# Side-chain changes in a nanobody against a Bauldia secreted protein

The binding site on this secreted protein from Bauldia mixes exposed aromatic rings and small aliphatic side chains with charged groups, most of them acidic. A binder must cover the nonpolar surfaces while supplying partners for the polar groups it takes out of water.

Target sequence: MMMRKLVSSVALLVMTAPAFAAEPFEGSWAYDCSIPAGDLVPTVIKDGKIVYYESECDIGSVTPVGTAGQAWKVTASCAGEGETWDRNMMLAVEVGNEGEPVQLIEVDLDAGYVVANRRCGD

Starting nanobody: QVQLVESGGGLVQAGGSLRLSCAASGFTIPVVSVYWYRQAPGKEREWVAAIKGYGGTTEYADSVKGRFTISRDNAKNTVYLQMNSLKPEDTAVYYCYVFFQAKYWGQGTQVTVSA

Structure prediction before any mutation:
Amino acid sequence: MMMRKLVSSVALLVMTAPAFAAEPFEGSWAYDCSIPAGDLVPTVIKDGKIVYYESECDIGSVTPVGTAGQAWKVTASCAGEGETWDRNMMLAVEVGNEGEPVQLIEVDLDAGYVVANRRCGD
Amino acid sequence: QVQLVESGGGLVQAGGSLRLSCAASGFTIPVVSVYWYRQAPGKEREWVAAIKGYGGTTEYADSVKGRFTISRDNAKNTVYLQMNSLKPEDTAVYYCYVFFQAKYWGQGTQVTVSA
């Protein structure tokens, strides 16, 4: 099979699959987005990953909670500082006046972790 | 705002014990790594102990292994440093430190160990 067929099958790239619709919890998030960029390492949720300062999680399942489209049960497999662990999480988003995500509540159901983050600029 | 407040320092005789506390607000300590550092007069700040946020693995500087124990209390959002068999060379200001999206240091608590 010629390599040209694989390149032509790049029509998959042209399928105009909608840009993967960002979940409301995707974005760059921090407790204090006013911290200068050279000093701030926000939590970034994108492309099925949650990225922290010295660790990273691969999102497994995402299950909506309730009907408002603003809360999810999330599982993730994480690694950092030479260790691995699994997380059971809740994510919830507060929206602003135009329906835009403005705050992310992150809960680790096993560790009791709760953080309220603001949406930092993209 | 994220704040760290150390407490529990004081004057103690050699061989005695103290328990330091690092209380946090603005985020939940158990999911971030917490570090204790100390600085004696005229010396560089040095690492003493750490507890990792996930897994809870603890690590200690050689100078304090077997004498100091780091732990945390999730209900109080507080990390402790239990210091036993104290020596005059443990005299220092003790600081707690975290990196949670940015660097945060506590104000420090003085520990003085008399001979």

Numbering is sequential along each chain and follows no antibody scheme. All structures and binding outcomes are computed rather than measured.

In the starting model, the binder's CDR1 loop rests on target Tyr113, and CDR2 reaches target Glu81, Glu83, Trp85, Arg87 and Asp108. CDR3 lies across target Tyr31, Val41, Tyr53 and Val115. Each step mutates the working design, the best so far, and is compared with it.

## 1. Tyr54Trp/Phe100Val

There is reason to expect that Tyr54Trp/Phe100Val makes binding much weaker. Binder Tyr54 lies against target Trp85 and hydrogen-bonds to Arg87 and Asp108. Tryptophan still meets Trp85 and Arg87, and reaches target Tyr113, but makes neither bond. In CDR3, Val100 loses the contact that phenylalanine has with target Val115. Either mutation could be responsible, and both are dropped.

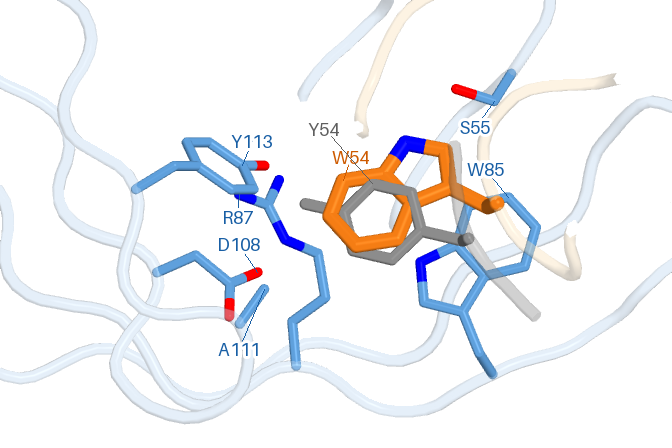
Tyr54Trp, with the old side chain in gray, the new one in orange, and target residues including Trp85, Arg87 and Asp108 in blue. Each close-up shows one of several predicted models, with close polar atoms joined by dashes; some don't hold up in repeat predictions, and the text doesn't count them.

## 2. Tyr54Asp/Phe100Tyr

Versus the working design, Tyr54Asp/Phe100Tyr is predicted to bind far worse and is discarded. The variant cannot be placed reliably, so its contacts are unknown. Aspartate removes the ring beside target Trp85 and might repel target Asp108, but its effect cannot be separated from that of Phe100Tyr.

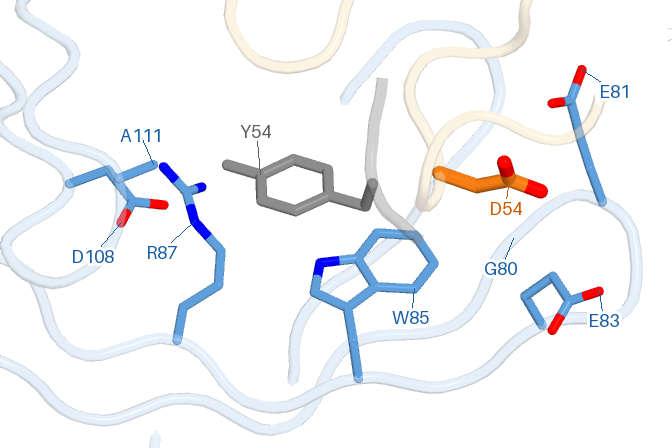
Tyr54Asp with target Glu83, Trp85, Arg87 and Asp108.

## 3. Phe27Ile/Tyr54Gln

The next pair is Phe27Ile/Tyr54Gln, which greatly hurts predicted binding. Binder position 27 has no persistent target contact before or after. Gln54 retains target Trp85 but gives up Arg87 and Asp108, while binder Phe100 leaves target Val115. The contacts suggest a cost at position 54 without isolating it, and the starting sequence stays.

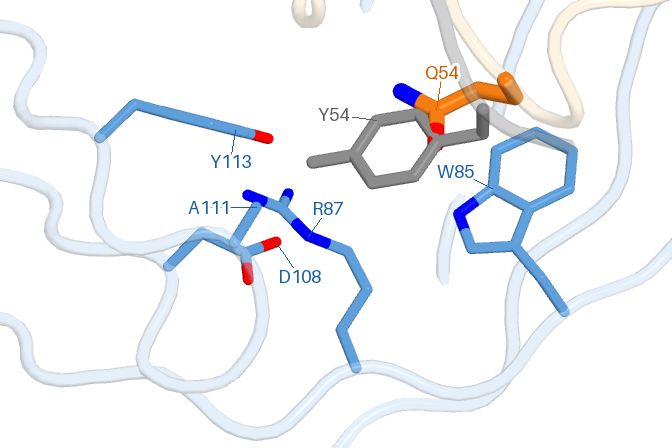
Tyr54Gln with target Trp85, Arg87 and Asp108.

## 4. Gly26Asn/Thr28Asn/Pro30Ser

The modelled interaction between the target and the Gly26Asn/Thr28Asn/Pro30Ser variant suffers severely. In the original CDR1, Thr28 rests on target Tyr113, while Gly26 and Pro30 graze target Tyr31 and Ala111. The variant has no dependable bound arrangement and is set aside. Replacing glycine and proline may reshape the loop, though there are no contacts to confirm this.

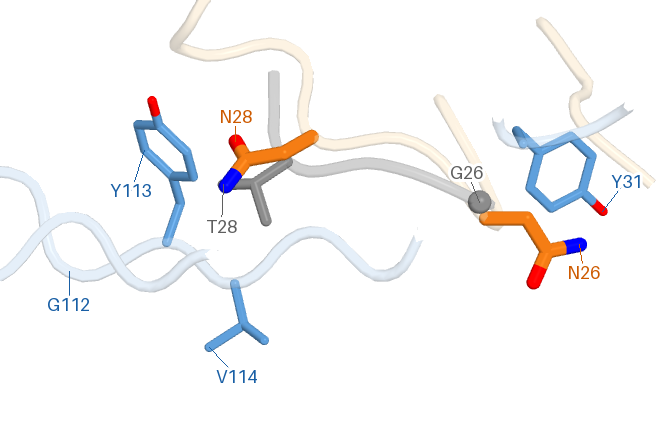
Thr28Asn and Gly26Asn with target Tyr31, Tyr113 and Val114.

## 5. Phe99Lys

The Phe99Lys variant's engagement with the target is expected to intensify. In CDR3, Phe99 sits against target Val41 and Tyr53. Lysine gives up Val41, keeps Tyr53 and forms a salt bridge with target Glu54. Its hydrocarbon stem and charged tip plausibly suit a ring bordered by an acid. Binder Pro30 also gains contact with target Tyr113, and binder Lys52 with target Glu81 and Glu83. This becomes the working design.

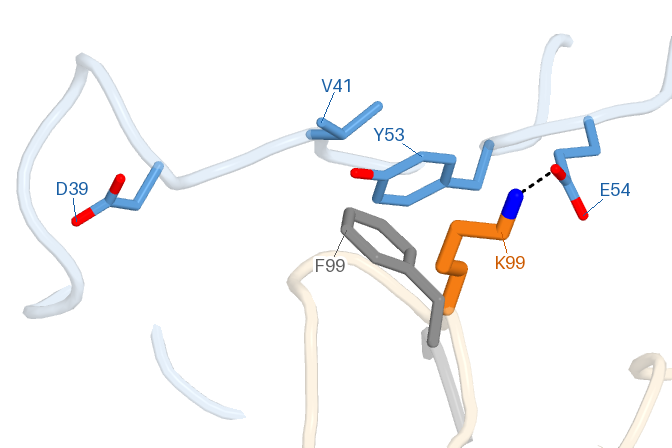
Phe99Lys with target Val41, Tyr53 and Glu54.

## 6. Val31Ala/Ser33Thr/Phe100Leu

The binder with Val31Ala/Ser33Thr/Phe100Leu is predicted to fall far short of the working design and is not kept. In CDR1, Ala31 still meets target Tyr113, and Thr33 preserves the hydrogen bond to target Glu81. Leu100 trades target Val115 for Tyr31, and binder Gln101 loses its bond to target Asn117. The rearrangement points toward CDR3, although no mutation is tested alone.

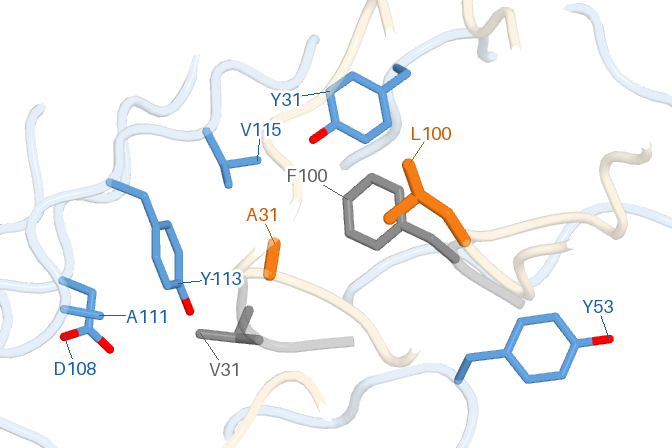
Val31Ala and Phe100Leu with target Tyr31, Tyr113 and Val115.

## 7. Thr28Pro/Pro30Ile/Lys99Arg

There is reason to expect that Thr28Pro/Pro30Ile/Lys99Arg makes binding neither stronger nor weaker. Pro28 settles onto target Tyr113 and Val115, Ile30 adds target Ala111, and Arg99 adds a salt bridge to target Glu81. Binder Phe100, however, loses Val115, which may offset these gains. The working design stands.

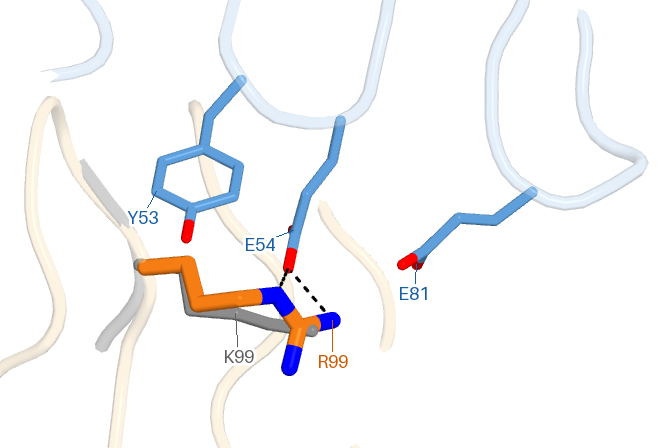
Lys99Arg with target Tyr53, Glu54 and Glu81.

## 8. Tyr35Phe

Versus the working design, Tyr35Phe binds about equally well in the model and is not adopted. Removing this CDR1 hydroxyl eliminates a hydrogen bond to target Glu81. The bond appears to contribute little, perhaps because water can satisfy the carboxylate instead.

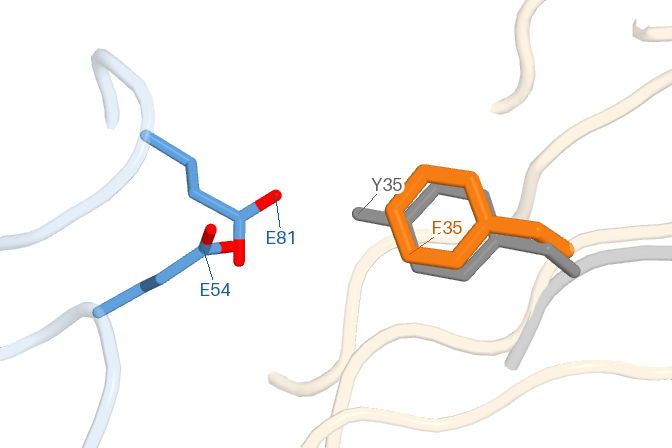
Tyr35Phe with target Glu54 and Glu81.

## 9. Thr28Pro/Gly55Thr/Phe100Tyr

This step concerns Thr28Pro/Gly55Thr/Phe100Tyr, which helps predicted binding. Where Thr28 only skims the surface, Pro28 fits against target Tyr113 and Val115. In CDR2, Thr55 gains packing and a hydrogen bond with target Glu83, whereas Tyr100 makes only glancing contacts. Elsewhere, binder Tyr35 gains a bond to target Glu54, and binder Gln101 loses its bond to target Thr43. All three mutations are carried forward, with their individual contributions unresolved.

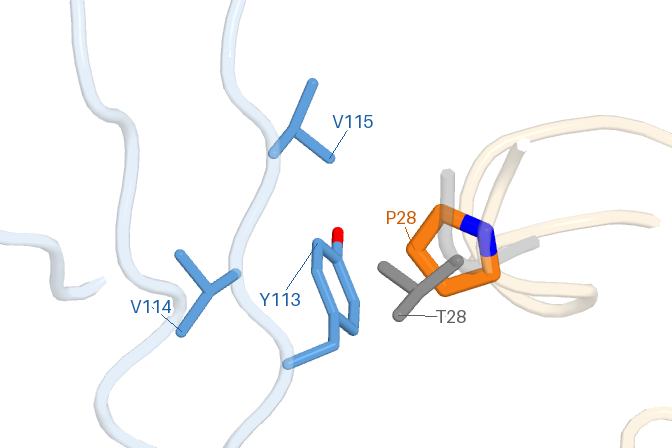
Thr28Pro with target Tyr113, Val114 and Val115.

## 10. Val31Ile

The computed interaction between the target and the Val31Ile variant is essentially unaffected. The larger side chain leaves target Tyr113 and only brushes Val115. Binder Lys52 gains a salt bridge to target Glu83, while binder Tyr54 loses target Asp108. These shifts may cancel, and valine stays.

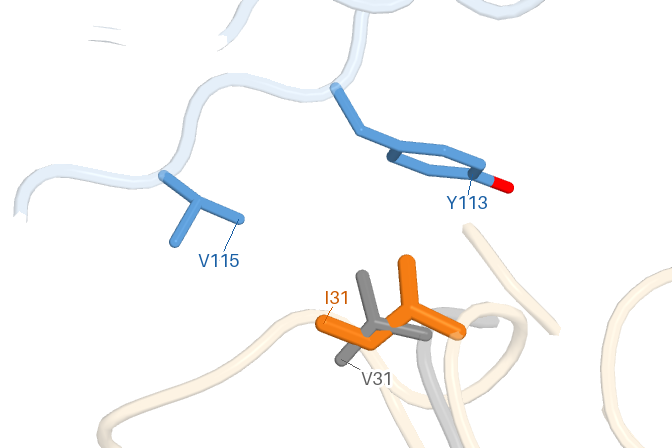
Val31Ile with target Tyr113 and Val115.

## 11. Tyr104Leu

The Tyr104Leu variant's engagement with the target is expected to remain steady. Leucine gives up the packing and hydrogen bond that this CDR3 tyrosine has with target Tyr31. Binder Gln101 may compensate by closing onto that ring, and it exchanges its bond to target Asn117 for one to Thr43. The salt bridge from binder Lys99 also disappears without evident net cost. The mutation is not retained.

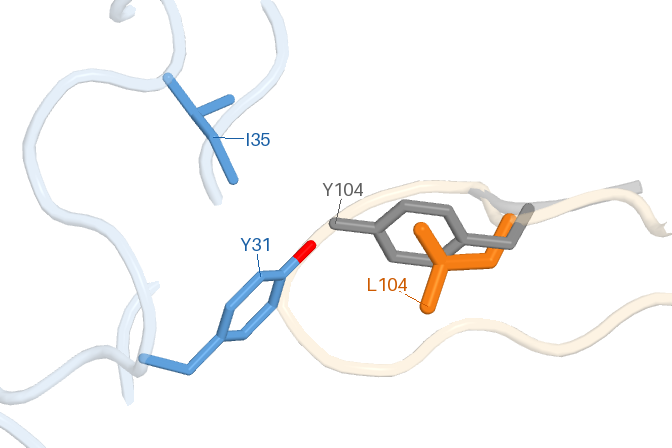
Tyr104Leu with target Tyr31 and Ile35.

## 12. Tyr35Arg/Tyr54Gln/Thr55Gly

The binder with Tyr35Arg/Tyr54Gln/Thr55Gly roughly matches the working design in predicted binding and does not replace it. Gln54 keeps only target Trp85, and Gly55 releases target Glu83. Meanwhile, Arg35 turns hydrogen bonds with target Glu54 and Glu81 into salt bridges, and binder Lys52 pairs with Glu83. The added charge pairing may explain why Tyr54Gln is tolerated here, unlike in step 3.

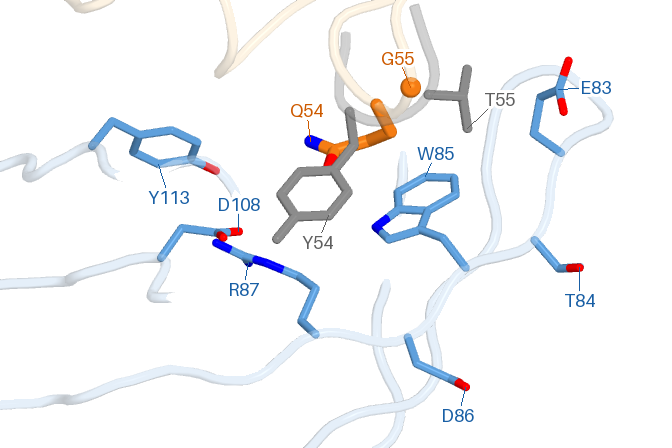
Tyr54Gln and Thr55Gly with target Glu83, Trp85, Arg87 and Asp108.

## 13. Gln101Glu

There is reason to expect that Gln101Glu makes binding weaker. In CDR3, Gln101 rests on target Ala30 and hydrogen-bonds to Asn117 and the backbones of target Tyr31 and Val41. Glutamate loses Asn117 but keeps the rest, and even adds contacts with target Asp32, Ile35 and Leu40. Partly burying a negative charge on an acidic surface probably costs more than these return, and glutamine remains.

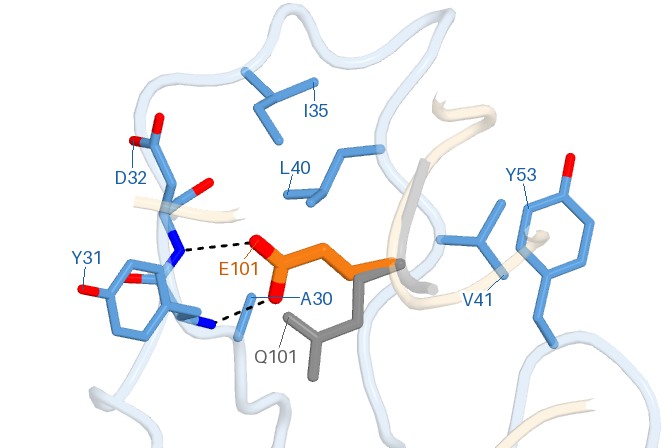
Gln101Glu with target Ala30, Tyr31, Asp32 and Val41.

## 14. Tyr54Gly

Versus the working design, Tyr54Gly is predicted to bind worse and is dropped. Glycine scarcely reaches target Trp85 and loses Arg87 and Asp108 altogether. Binder Val2 and Ala102 also lose target Tyr31 and Ile35, respectively. This single mutation supports a role for the tyrosine side chain, although added loop flexibility may contribute.

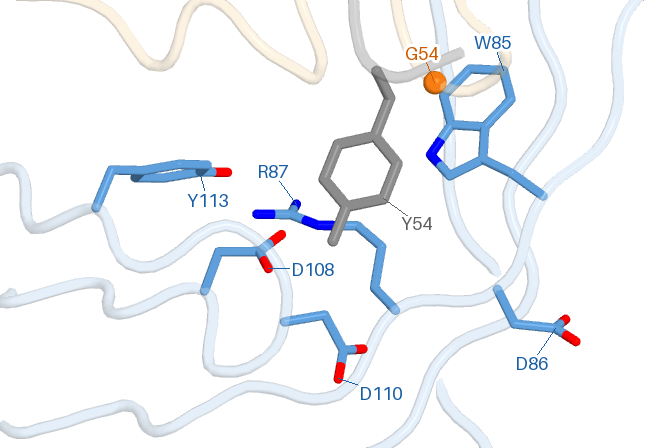
Tyr54Gly with target Trp85, Arg87 and Asp108.

## 15. Gln101Val/Tyr104Leu

Next comes Gln101Val/Tyr104Leu, which hurts modelled binding and is not kept. Val101 preserves the main-chain bond to target Val41, but its side chain cannot bond to target Asn117 or the Tyr31 backbone. Leu104 makes no lasting contact. Because Tyr104Leu alone is about neutral, the loss probably stems from removing the amide at 101, alone or in combination.

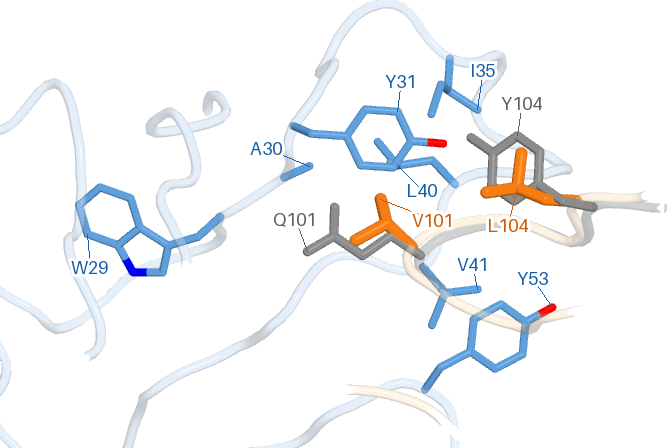
Gln101Val and Tyr104Leu with target Ala30, Tyr31 and Val41.

## 16. Pro30Ile/Val31Ala

The predicted interaction between the target and the Pro30Ile/Val31Ala variant benefits. Ile30 spans target Ala111 and Tyr113, where proline covers only Tyr113, and Ala31 keeps contact with that ring. Binder Tyr54 shifts its hydrogen bonding from target Asp108 to Arg87 and Tyr113, and binder Lys52 gains a salt bridge to target Glu83. A larger residue beside a smaller one may fit this patch better, though neither is isolated. The pair enters the working design.

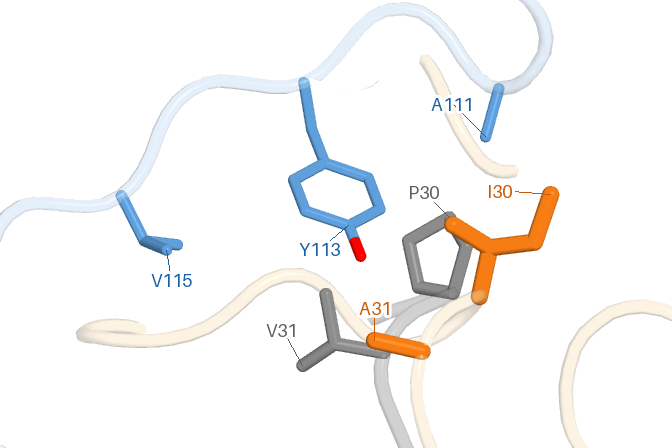
Pro30Ile and Val31Ala with target Ala111, Tyr113 and Val115.

## 17. Lys99Arg

The Lys99Arg variant's computed engagement with the target remains about steady. Arginine keeps target Tyr53 and Glu54 and adds a salt bridge to Glu81, but binder Tyr35 loses its bond to Glu54. The two binder residues may compete for the same acids, and lysine is retained.

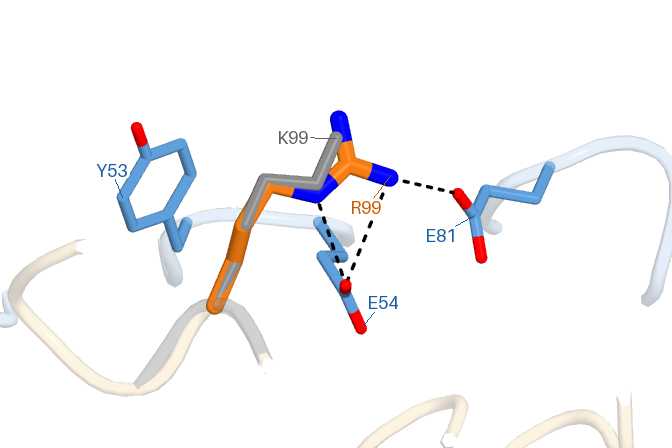
Lys99Arg beside target Tyr53, Glu54 and Glu81.

## The resulting design and what the target favors

The best design overall comes from step 16. It carries Thr28Pro/Pro30Ile/Val31Ala/Gly55Thr/Phe99Lys/Phe100Tyr, has a confidently modelled interface and is predicted to bind far better than the starting nanobody.

Final sequence: QVQLVESGGGLVQAGGSLRLSCAASGFPIIAVSVYWYRQAPGKEREWVAAIKGYTGTTEYADSVKGRFTISRDNAKNTVYLQMNSLKPEDTAVYYCYVKYQAKYWGQGTQVTVSA

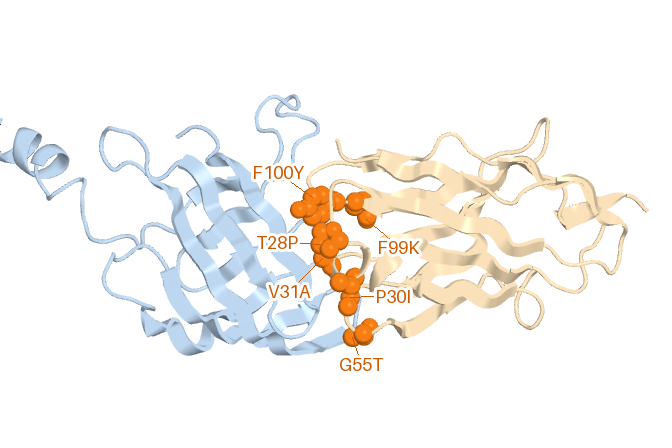
The final complex, with the target in pale blue, the binder in pale orange and the side chains that differ from the start as orange spheres.

The predictions favor a long, positive side chain at binder position 99, beside target Tyr53 and Glu54, with lysine and arginine serving about equally. Binder Ser33, Tyr35, Lys52, Thr55 and Thr57 line target Glu54, Glu81 and Glu83, although an extra hydrogen bond or salt bridge to these acids does not assure a gain. Over target Ala111, Tyr113 and Val115, the favored combination is nonpolar: binder Pro28, Ile30 and Ala31.

They also favor keeping binder Tyr54, a ring with a hydroxyl, against target Trp85 and Arg87, and binder Gln101, a neutral amide, beside target Asn117 and the Tyr31 backbone. They argue against glutamate or valine at 101 and against replacing Tyr54 without compensation elsewhere. Aliphatic residues at binder position 100 and a more polar stretch at 26 to 30 also look unfavorable, though that evidence comes only from combined mutations.